# Substitutions in a minibinder against a DUF424 family protein

The target is a DUF424 family protein from Thermoprotei.

Target sequence: MHQPYLKNKYNRCGISPGLRLGYCYVKVHERGKEVLVAICDEELLGKTITVGDIVIEVKPEFYRGERVEVSRIHEYIERGTVINLIGNNVVKEAAKRNKILMDAAVEFNGILHVQIVK

Starting binder sequence: EPRTERVIAFTARLRREDGVWQLHLTATRTPDVPESEVARVMRRARRRFVLSLELQRGRPLRVVEYAAFGPTELRLVLEDR

A model of the two together, with the target as the first chain:
């Protein structure tokens, strides 16, 4: 097992001792009765995640809406008929209210992705 | 609180294979959601996931094959239109 990120665990970048509140992008797509809510960690926007034949594009056209604190995503989740979550911060935050999201999430290169359908 | 909010979550795996897309959906539910309700949501989910993929890709898709494997598992084969 190769773990290059262990060299970066130490505080060589001046990491703040307090909590670092992350931001995310939330885009609401309304199509008839469907309310599709796309939520991604801020740092993922525009990136492509590839694992073998699986490719996930974090396209701005789908995810870039309002910039929101991760702690504020629950009201958007409540309003959606489909919620697409990508990113460790947004998935873990959503899972605070529903732990099964961690069971359902799939990890791609260390990045969690899960969807809720109502 | 003693009860969990009723939620149906989906694992969605999308693979590109020989010019088609395979979408494999697996549902995970809270204990208070019966399997019959999961099956009903799965039927809605088919249409909703295709729409979600079309929005993400900016291109329409056609469902070529559909197979259910029990009440909690669905596989779709999709082609670009």
């Amino acid at each position: 097992m190769h773990q290059p990120y262990l060299k970066n665990k130490y505080n060589r970048c001046g990491i703040s001792p307090g909590l670092r509140l992350g931001y995310c992008y939330v885009k609401v797509h309304e199509r008839g009765k469907e309310v599709l809510v796309a939520i991604c960690d801020e740092e993922l926007l525009g990136k492509t995640i590839t694992v073998g034949d699986i490719v996930i594009e974090v396209k701005p056209e789908f995810y870039r809406g309002e910039r929101v604190e991760v702690s504020r995503i629950h009201e958007y989740i409540e309003r959606g008929t489909v919620i697409n979550l990508i990113g460790n911060n947004v998935v873990k935050e959503a899972a605070k209210r529903n732990k099964i999201l961690m069971d359902a999430a799939v990890e791609f290169n260390g990045i969690l992705h899960v969807q809720i359908v109502k | 609180e003693p009860r969990t909010e009723r939620v149906i979550a989906f694992t969605a795996r999308l693979r590109r294979e020989d010019g088609v897309w395979q979408l494999h959906l697996t549902a995970t539910r809270t204990p208070d959601v019966p399997e019959s309700e999961v099956a009903r949501v799965m039927r809605r989910a088919r249409r909703r996931f295709v729409l979600s993929l079309e929005l993400q890709r900016g291109r329409p898709l056609r469902v070529v094959e559909y197979a259910a494997f029990g009440p909690t598992e669905l596989r779709l084969v999709l082609e670009d239109r």

All structures and changes in binding described here are computed, not measured.

## 1. Candidate E5A/Q56K

The E5A/Q56K variant's predicted affinity for the target decreases. In the parent, here the starting binder, loop residue Glu5 only grazes target Asn98, while Gln56 in the first helix packs against target Phe62 and hydrogen-bonds to Lys59 through the backbone. The candidate has no reliable pose, so neither substitution can be singled out.

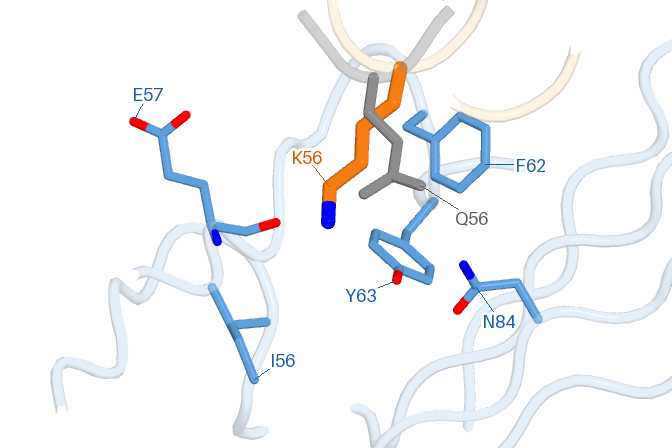
Q56K near target Glu57, Phe62 and Asn84, with the old side chain gray, the new one orange and target residues blue. Dashes in these pictures mark polar contacts in a single prediction; the discussion ignores those that don't recur across predictions.

## 2. Candidate E5Q/V7T

With E5Q/V7T, predicted binding gets worse, and the model cannot place the binder with confidence. The parent's loop residue Val7 rests against target Ile100. Threonine is similar in shape but brings a hydroxyl to this hydrophobic contact, a possible cost that cannot be separated from the change at Glu5.

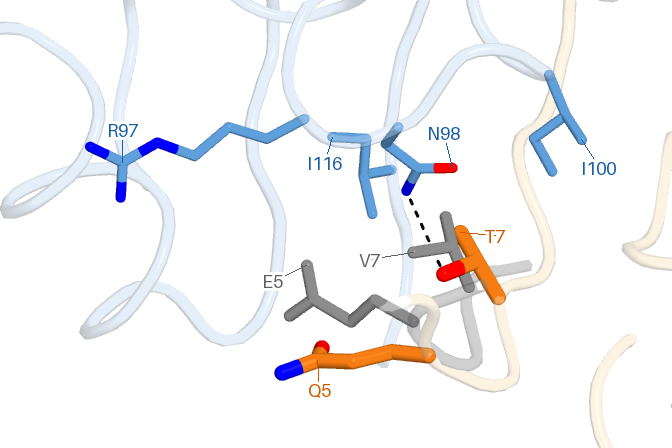
E5Q/V7T near target Arg97, Asn98, Ile100 and Ile116.

## 3. Candidate E5D/R15H

E5D/R15H is predicted to be about equivalent to the parent, which is retained. Asp5 gives up the marginal contact with target Asn98. On the binder's first strand, His15 packs against target Asp53 and Ile54, which arginine only brushed, without evident net benefit.

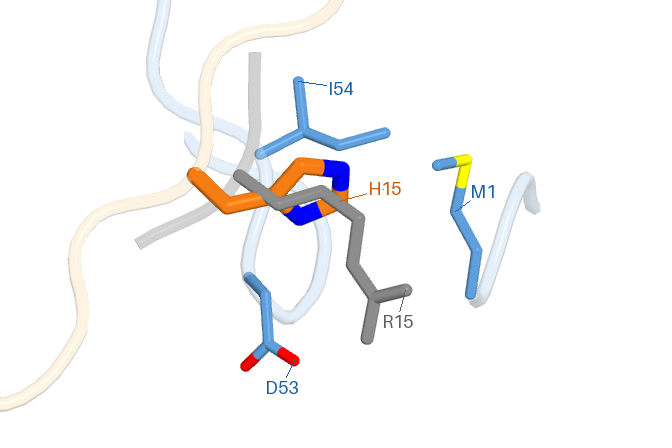
R15H near target Asp53 and Ile54.

## 4. Candidate T4S/R48A

The modelled interface after T4S/R48A is plausibly more stable, and this candidate becomes the parent. Loop position 4 makes no lasting contact in either form. Helical Arg48 packed against target Val82, formed a salt bridge with Glu34 and hydrogen-bonded to the Lys118 backbone, whereas alanine merely grazes Leu36 and Val82. Binder Arg44 takes over the salt bridge, suggesting that the neighbouring arginines were competing for the same site.

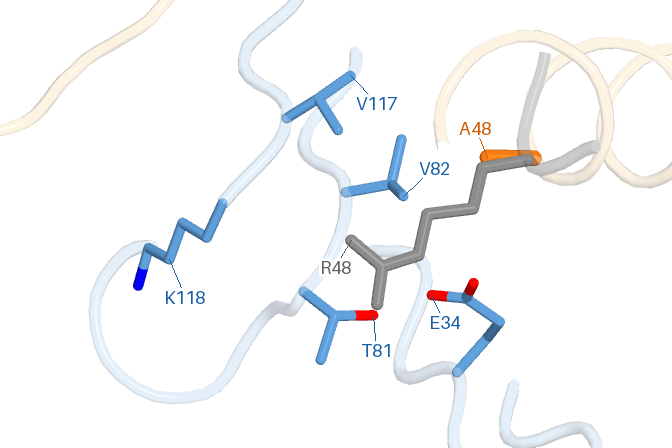
R48A near target Glu34, Val82 and Lys118.

## 5. Candidate S52R/Q56K

The S52R/Q56K variant's predicted affinity falls sharply, and no dependable pose emerges. The parent's helical Ser52 lies in light contact with target Leu36, Phe62 and Asn84. A long, charged arginine may fit poorly on this largely hydrophobic patch, although lysine at 56, present in an earlier loss, could also be responsible.

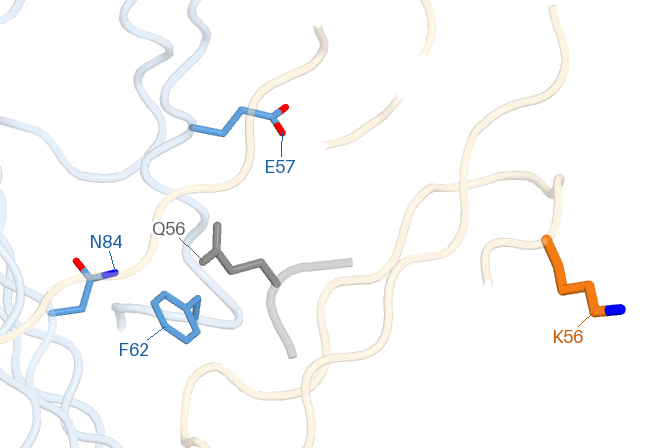
Q56K laid onto the earlier design's pose, near target Glu57, Phe62 and Asn84.

## 6. Candidate Q56A

When it comes to Q56A, predicted binding gets much worse, and the binder's placement becomes uncertain. This single substitution isolates position 56. Alanine can still make backbone hydrogen bonds, so the likelier loss is the longer side chain that lay against target Phe62.

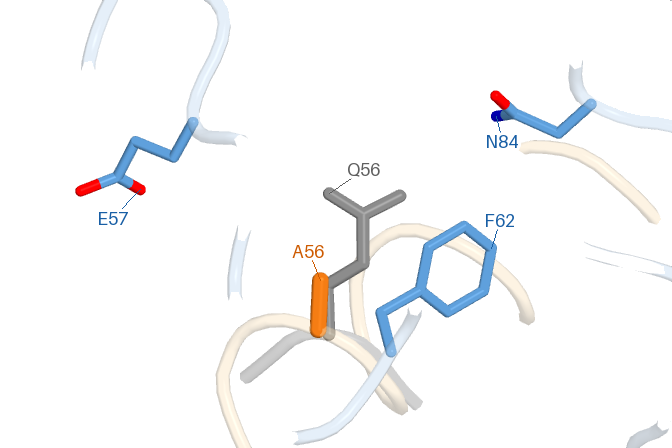
Q56A near target Glu57, Phe62 and Asn84.

## 7. Candidate F10M/R13N/L55E

Against the parent, F10M/R13N/L55E is predicted to bind less well. On the first strand, Met10 preserves the backbone pairing with target Gln115 and the packing on Val117, but Asn13 abandons arginine's contacts with Ile54 and Val106. Helical Glu55 still touches target His29 and Phe62, adding a hydrogen bond to His29 and a salt bridge to Arg31. These polar gains may not repay the reduced hydrophobic packing and the loss of binder Gln56's bond to target Lys59.

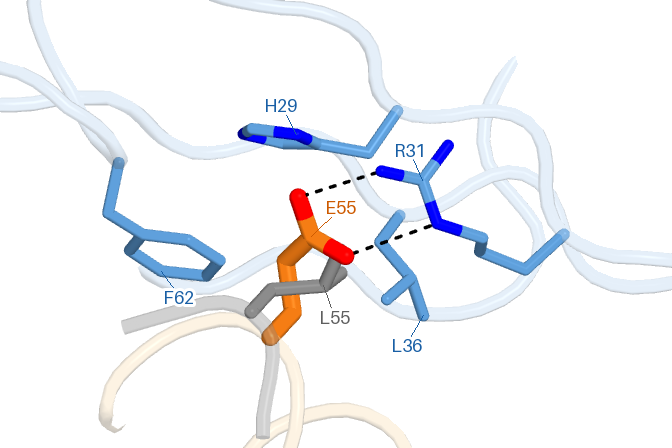
L55E near target His29, Arg31, Leu36 and Phe62.

## 8. Candidate P2E/T11Y

After P2E/T11Y, the modelled interface is plausibly less stable. Loop residue Pro2 packed against target Arg97, and glutamate does not. On the first strand, Tyr11 keeps threonine's contact with target Val106 and reaches Phe108, but loses the hydrogen bond to the Ala104 backbone. Binder Arg13 also leaves Val106, perhaps displaced by the ring.

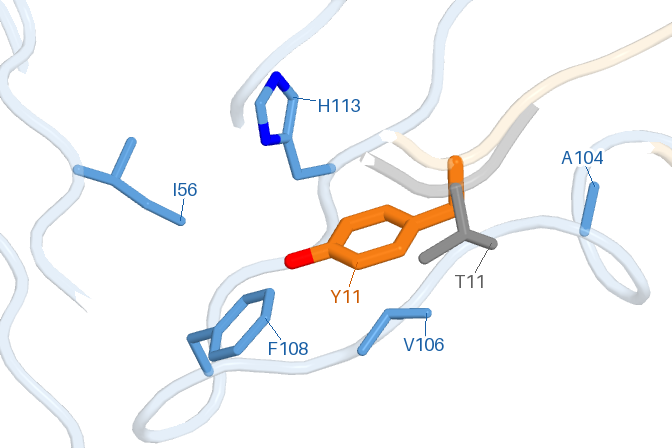
T11Y near target Ala104, Val106 and Phe108.

## 9. Candidate P2D/R44E/S52D

The P2D/R44E/S52D variant's computed affinity drops steeply, with no trustworthy pose. Helical Arg44 bound target Glu34 and the Lys118 backbone, so reversing its charge probably introduces repulsion. The candidate also removes the proline against target Arg97 and places a carboxylate by Leu36 and Phe62, and any of these changes could contribute.

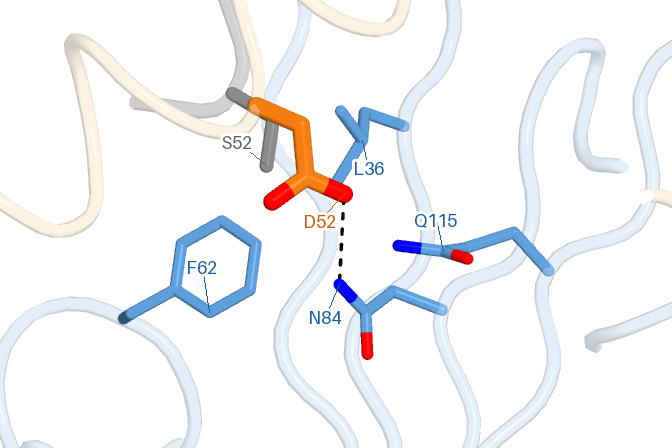
S52D near target Leu36, Phe62 and Asn84.

## 10. Candidate R29Y

With R29Y, predicted binding gets better, and the substitution is carried forward. On the binder's second strand, arginine and tyrosine alike only skim target Ile100, while binder Phe49 loses its packing on target Val117. The contacts do not explain the gain.

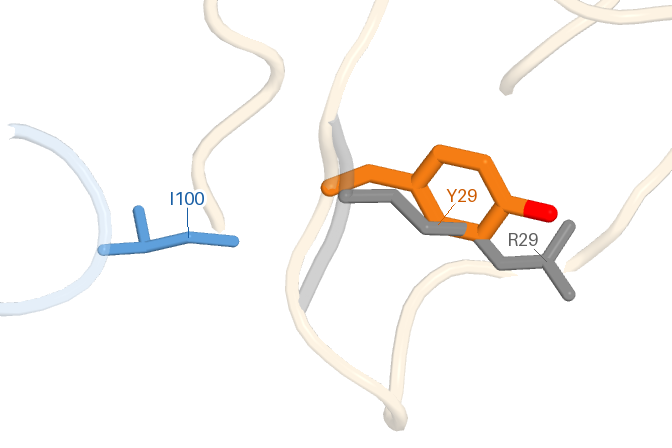
R29Y near target Ile100.

## 11. Candidate T30F/Q56I

T30F/Q56I is predicted to be far weaker than the parent. Ile56 keeps glutamine's contacts with target Lys59 and Phe62, but Phe30, in a loop, loses threonine's packing on Ile100. Binder Val7 also separates from target Asn98 and Ile100, and binder Arg13 from target Val106. The bulky ring may disturb this side of the interface, though its effect is not isolated.

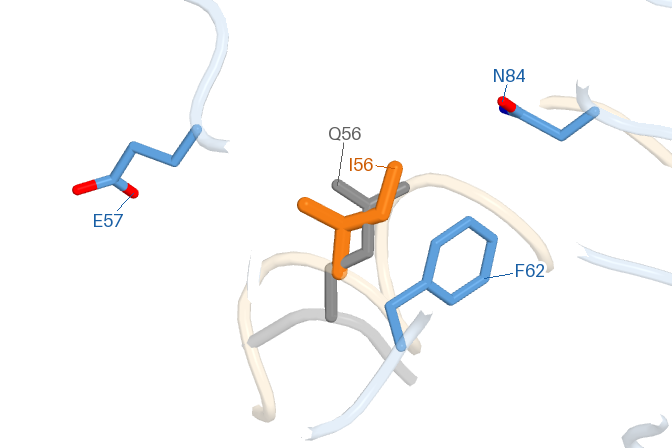
Q56I near target Glu57, Phe62 and Asn84.

## 12. Candidate A48E/F49G

The modelled interface after A48E/F49G is plausibly much less stable, and the pose is unresolved. Glutamate replaces a small residue beside target Leu36 and Val82, near the acidic Glu34. Glycine removes the ring that packed against target Gln115 and may also weaken the binder's helix.

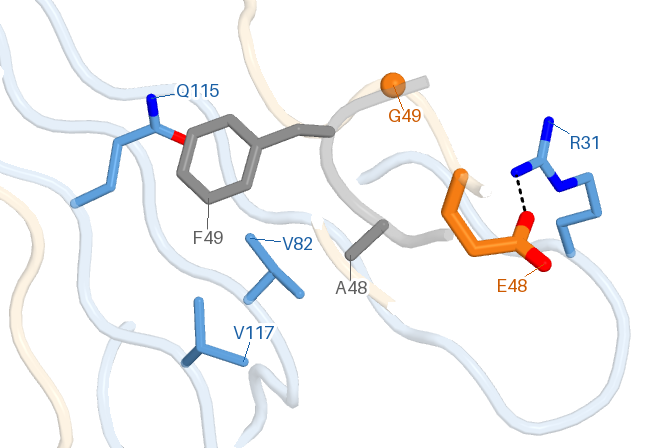
A48E/F49G near target Arg31, Val82, Gln115 and Val117.

## 13. Candidate A12S/R13I

The A12S/R13I variant's predicted affinity increases, making it the new parent. Ser12 hydrogen-bonds to target Gln115, which alanine scarcely reached. Ile13 keeps only Ile54 from arginine's contacts with target Ile54, Val106 and Phe108, but its branched side chain suits a strand. Binder Arg16 gains backbone pairing with target Asp53, and binder Arg44 a hydrogen bond to the target's Thr81 backbone. Either substitution could underlie the improvement.

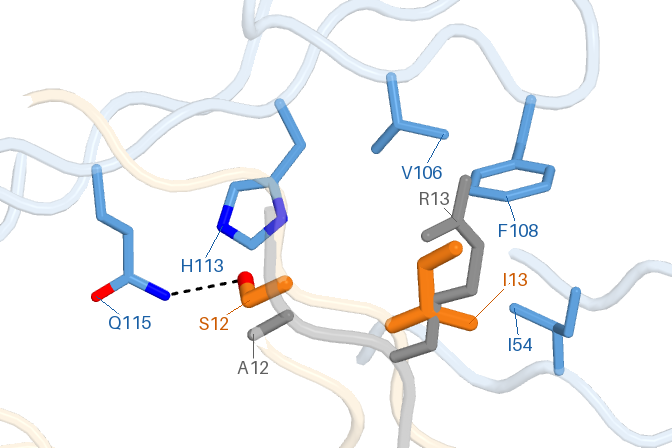
A12S/R13I near target Ile54, Val106, Phe108 and Gln115.

## 14. Candidate T11G/S52L/Q56E

For T11G/S52L/Q56E, predicted binding gets better, and all three substitutions are kept. Leu52 packs against target Leu36, Phe62 and Asn84, where serine made only glancing contact, and Glu56 preserves glutamine's length and its packing on Phe62. Gly11 forfeits the hydrogen bond to target Ala104, while binder Ile13 gains contact with target Val106. Backbone pairing with target Asp53 and Val55 is lost. Filling the hydrophobic patch with leucine is an attractive explanation, but it is not tested alone.

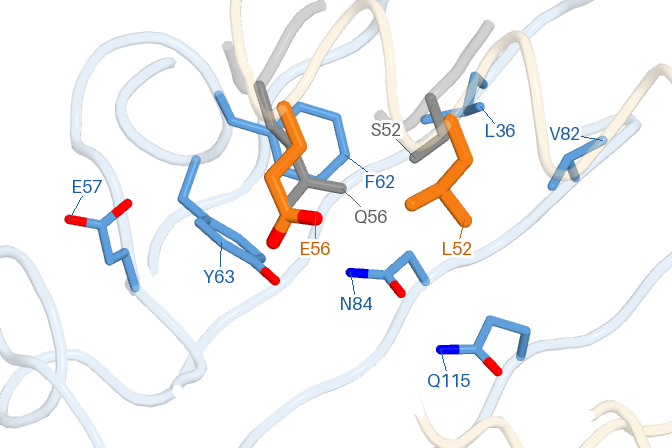
S52L/Q56E near target Leu36, Phe62 and Asn84.

## 15. Candidate L55F

L55F is predicted to match the parent, so leucine stays. The ring retains contacts with target His29, Leu36 and Phe62 and adds Arg31, which also forms a salt bridge with binder Glu54. However, binder Leu51 loses target Leu36, so the extra bulk appears mainly to redistribute the packing.

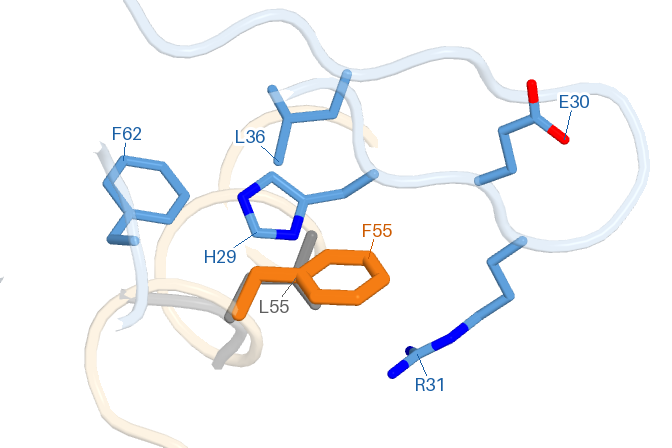
L55F near target His29, Arg31, Leu36 and Phe62.

## 16. Candidate A9K/T28I

After A9K/T28I, the modelled interface is plausibly far less stable, and the parent stands. On the first strand, Ala9 sat loosely against a mostly hydrophobic target surface, where lysine now presses on Asn98, Ile100, Leu101 and Ile116. On the second, Ile28 keeps target Ala104 but trades Ile100 for Asp103. Binder Val7 loses target Asn98 and Ile100, suggesting crowding, possibly compounded by burial of the lysine's charge.

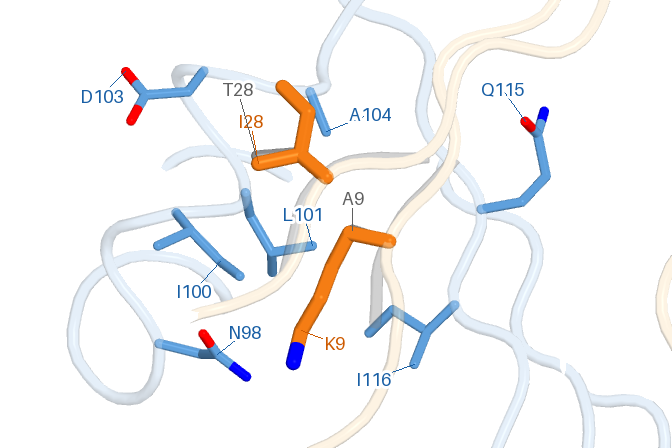
A9K/T28I near target Asn98, Ile100, Leu101, Asp103, Ala104 and Ile116.

## What the target asks of a binder

The best design is candidate 14, which carries T4S/T11G/A12S/R13I/R29Y/R48A/S52L/Q56E. It has a confidently modelled interface and is predicted to bind far better than the starting binder.

Final binder sequence: EPRSERVIAFGSILRREDGVWQLHLTATYTPDVPESEVARVMRRARRAFVLLLELERGRPLRVVEYAAFGPTELRLVLEDR

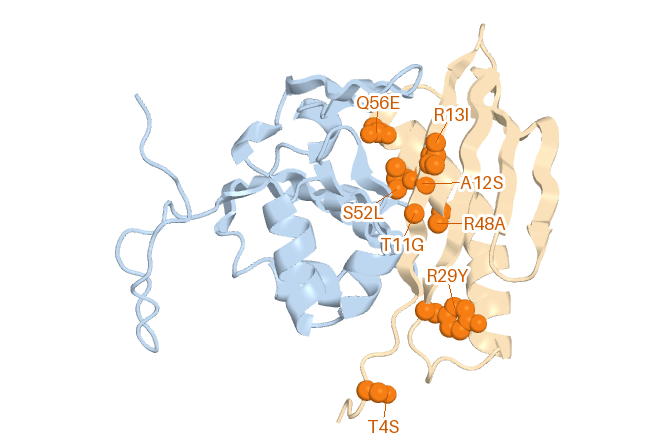
The final complex, with the target pale blue, the binder pale orange and side chains that differ from the start as orange spheres.

The predictions favor a binder strand whose Ile8 and Phe10 pair through the backbone with target Val117 and Gln115. Along that strand, a small hydrogen-bonding residue at 12 suits target Gln115, and a branched hydrophobic residue at 13 suits Ile54 and Val106. Compact binder residues, Val7, Ala9, Thr28 and Thr30, are preferred around target Ile100.

On the binder's helix, the predictions favor arginine at 44 facing target Glu34, a small residue at 48, and Phe49 against target Gln115. Leucines at 51, 52 and 55 cover the target surface around Leu36 and Phe62, and phenylalanine at 55 offers no advantage. Position 56 accommodates glutamine or glutamate against Phe62, whereas alanine is strongly disfavored.

The changes to avoid are otherwise inferred from combined substitutions and are therefore less certain. They include added bulk at binder positions 9, 11, 28 and 30, acidic residues at 44 and 48, glycine at 49, charge at 52 or 55, and lysine or isoleucine at 56.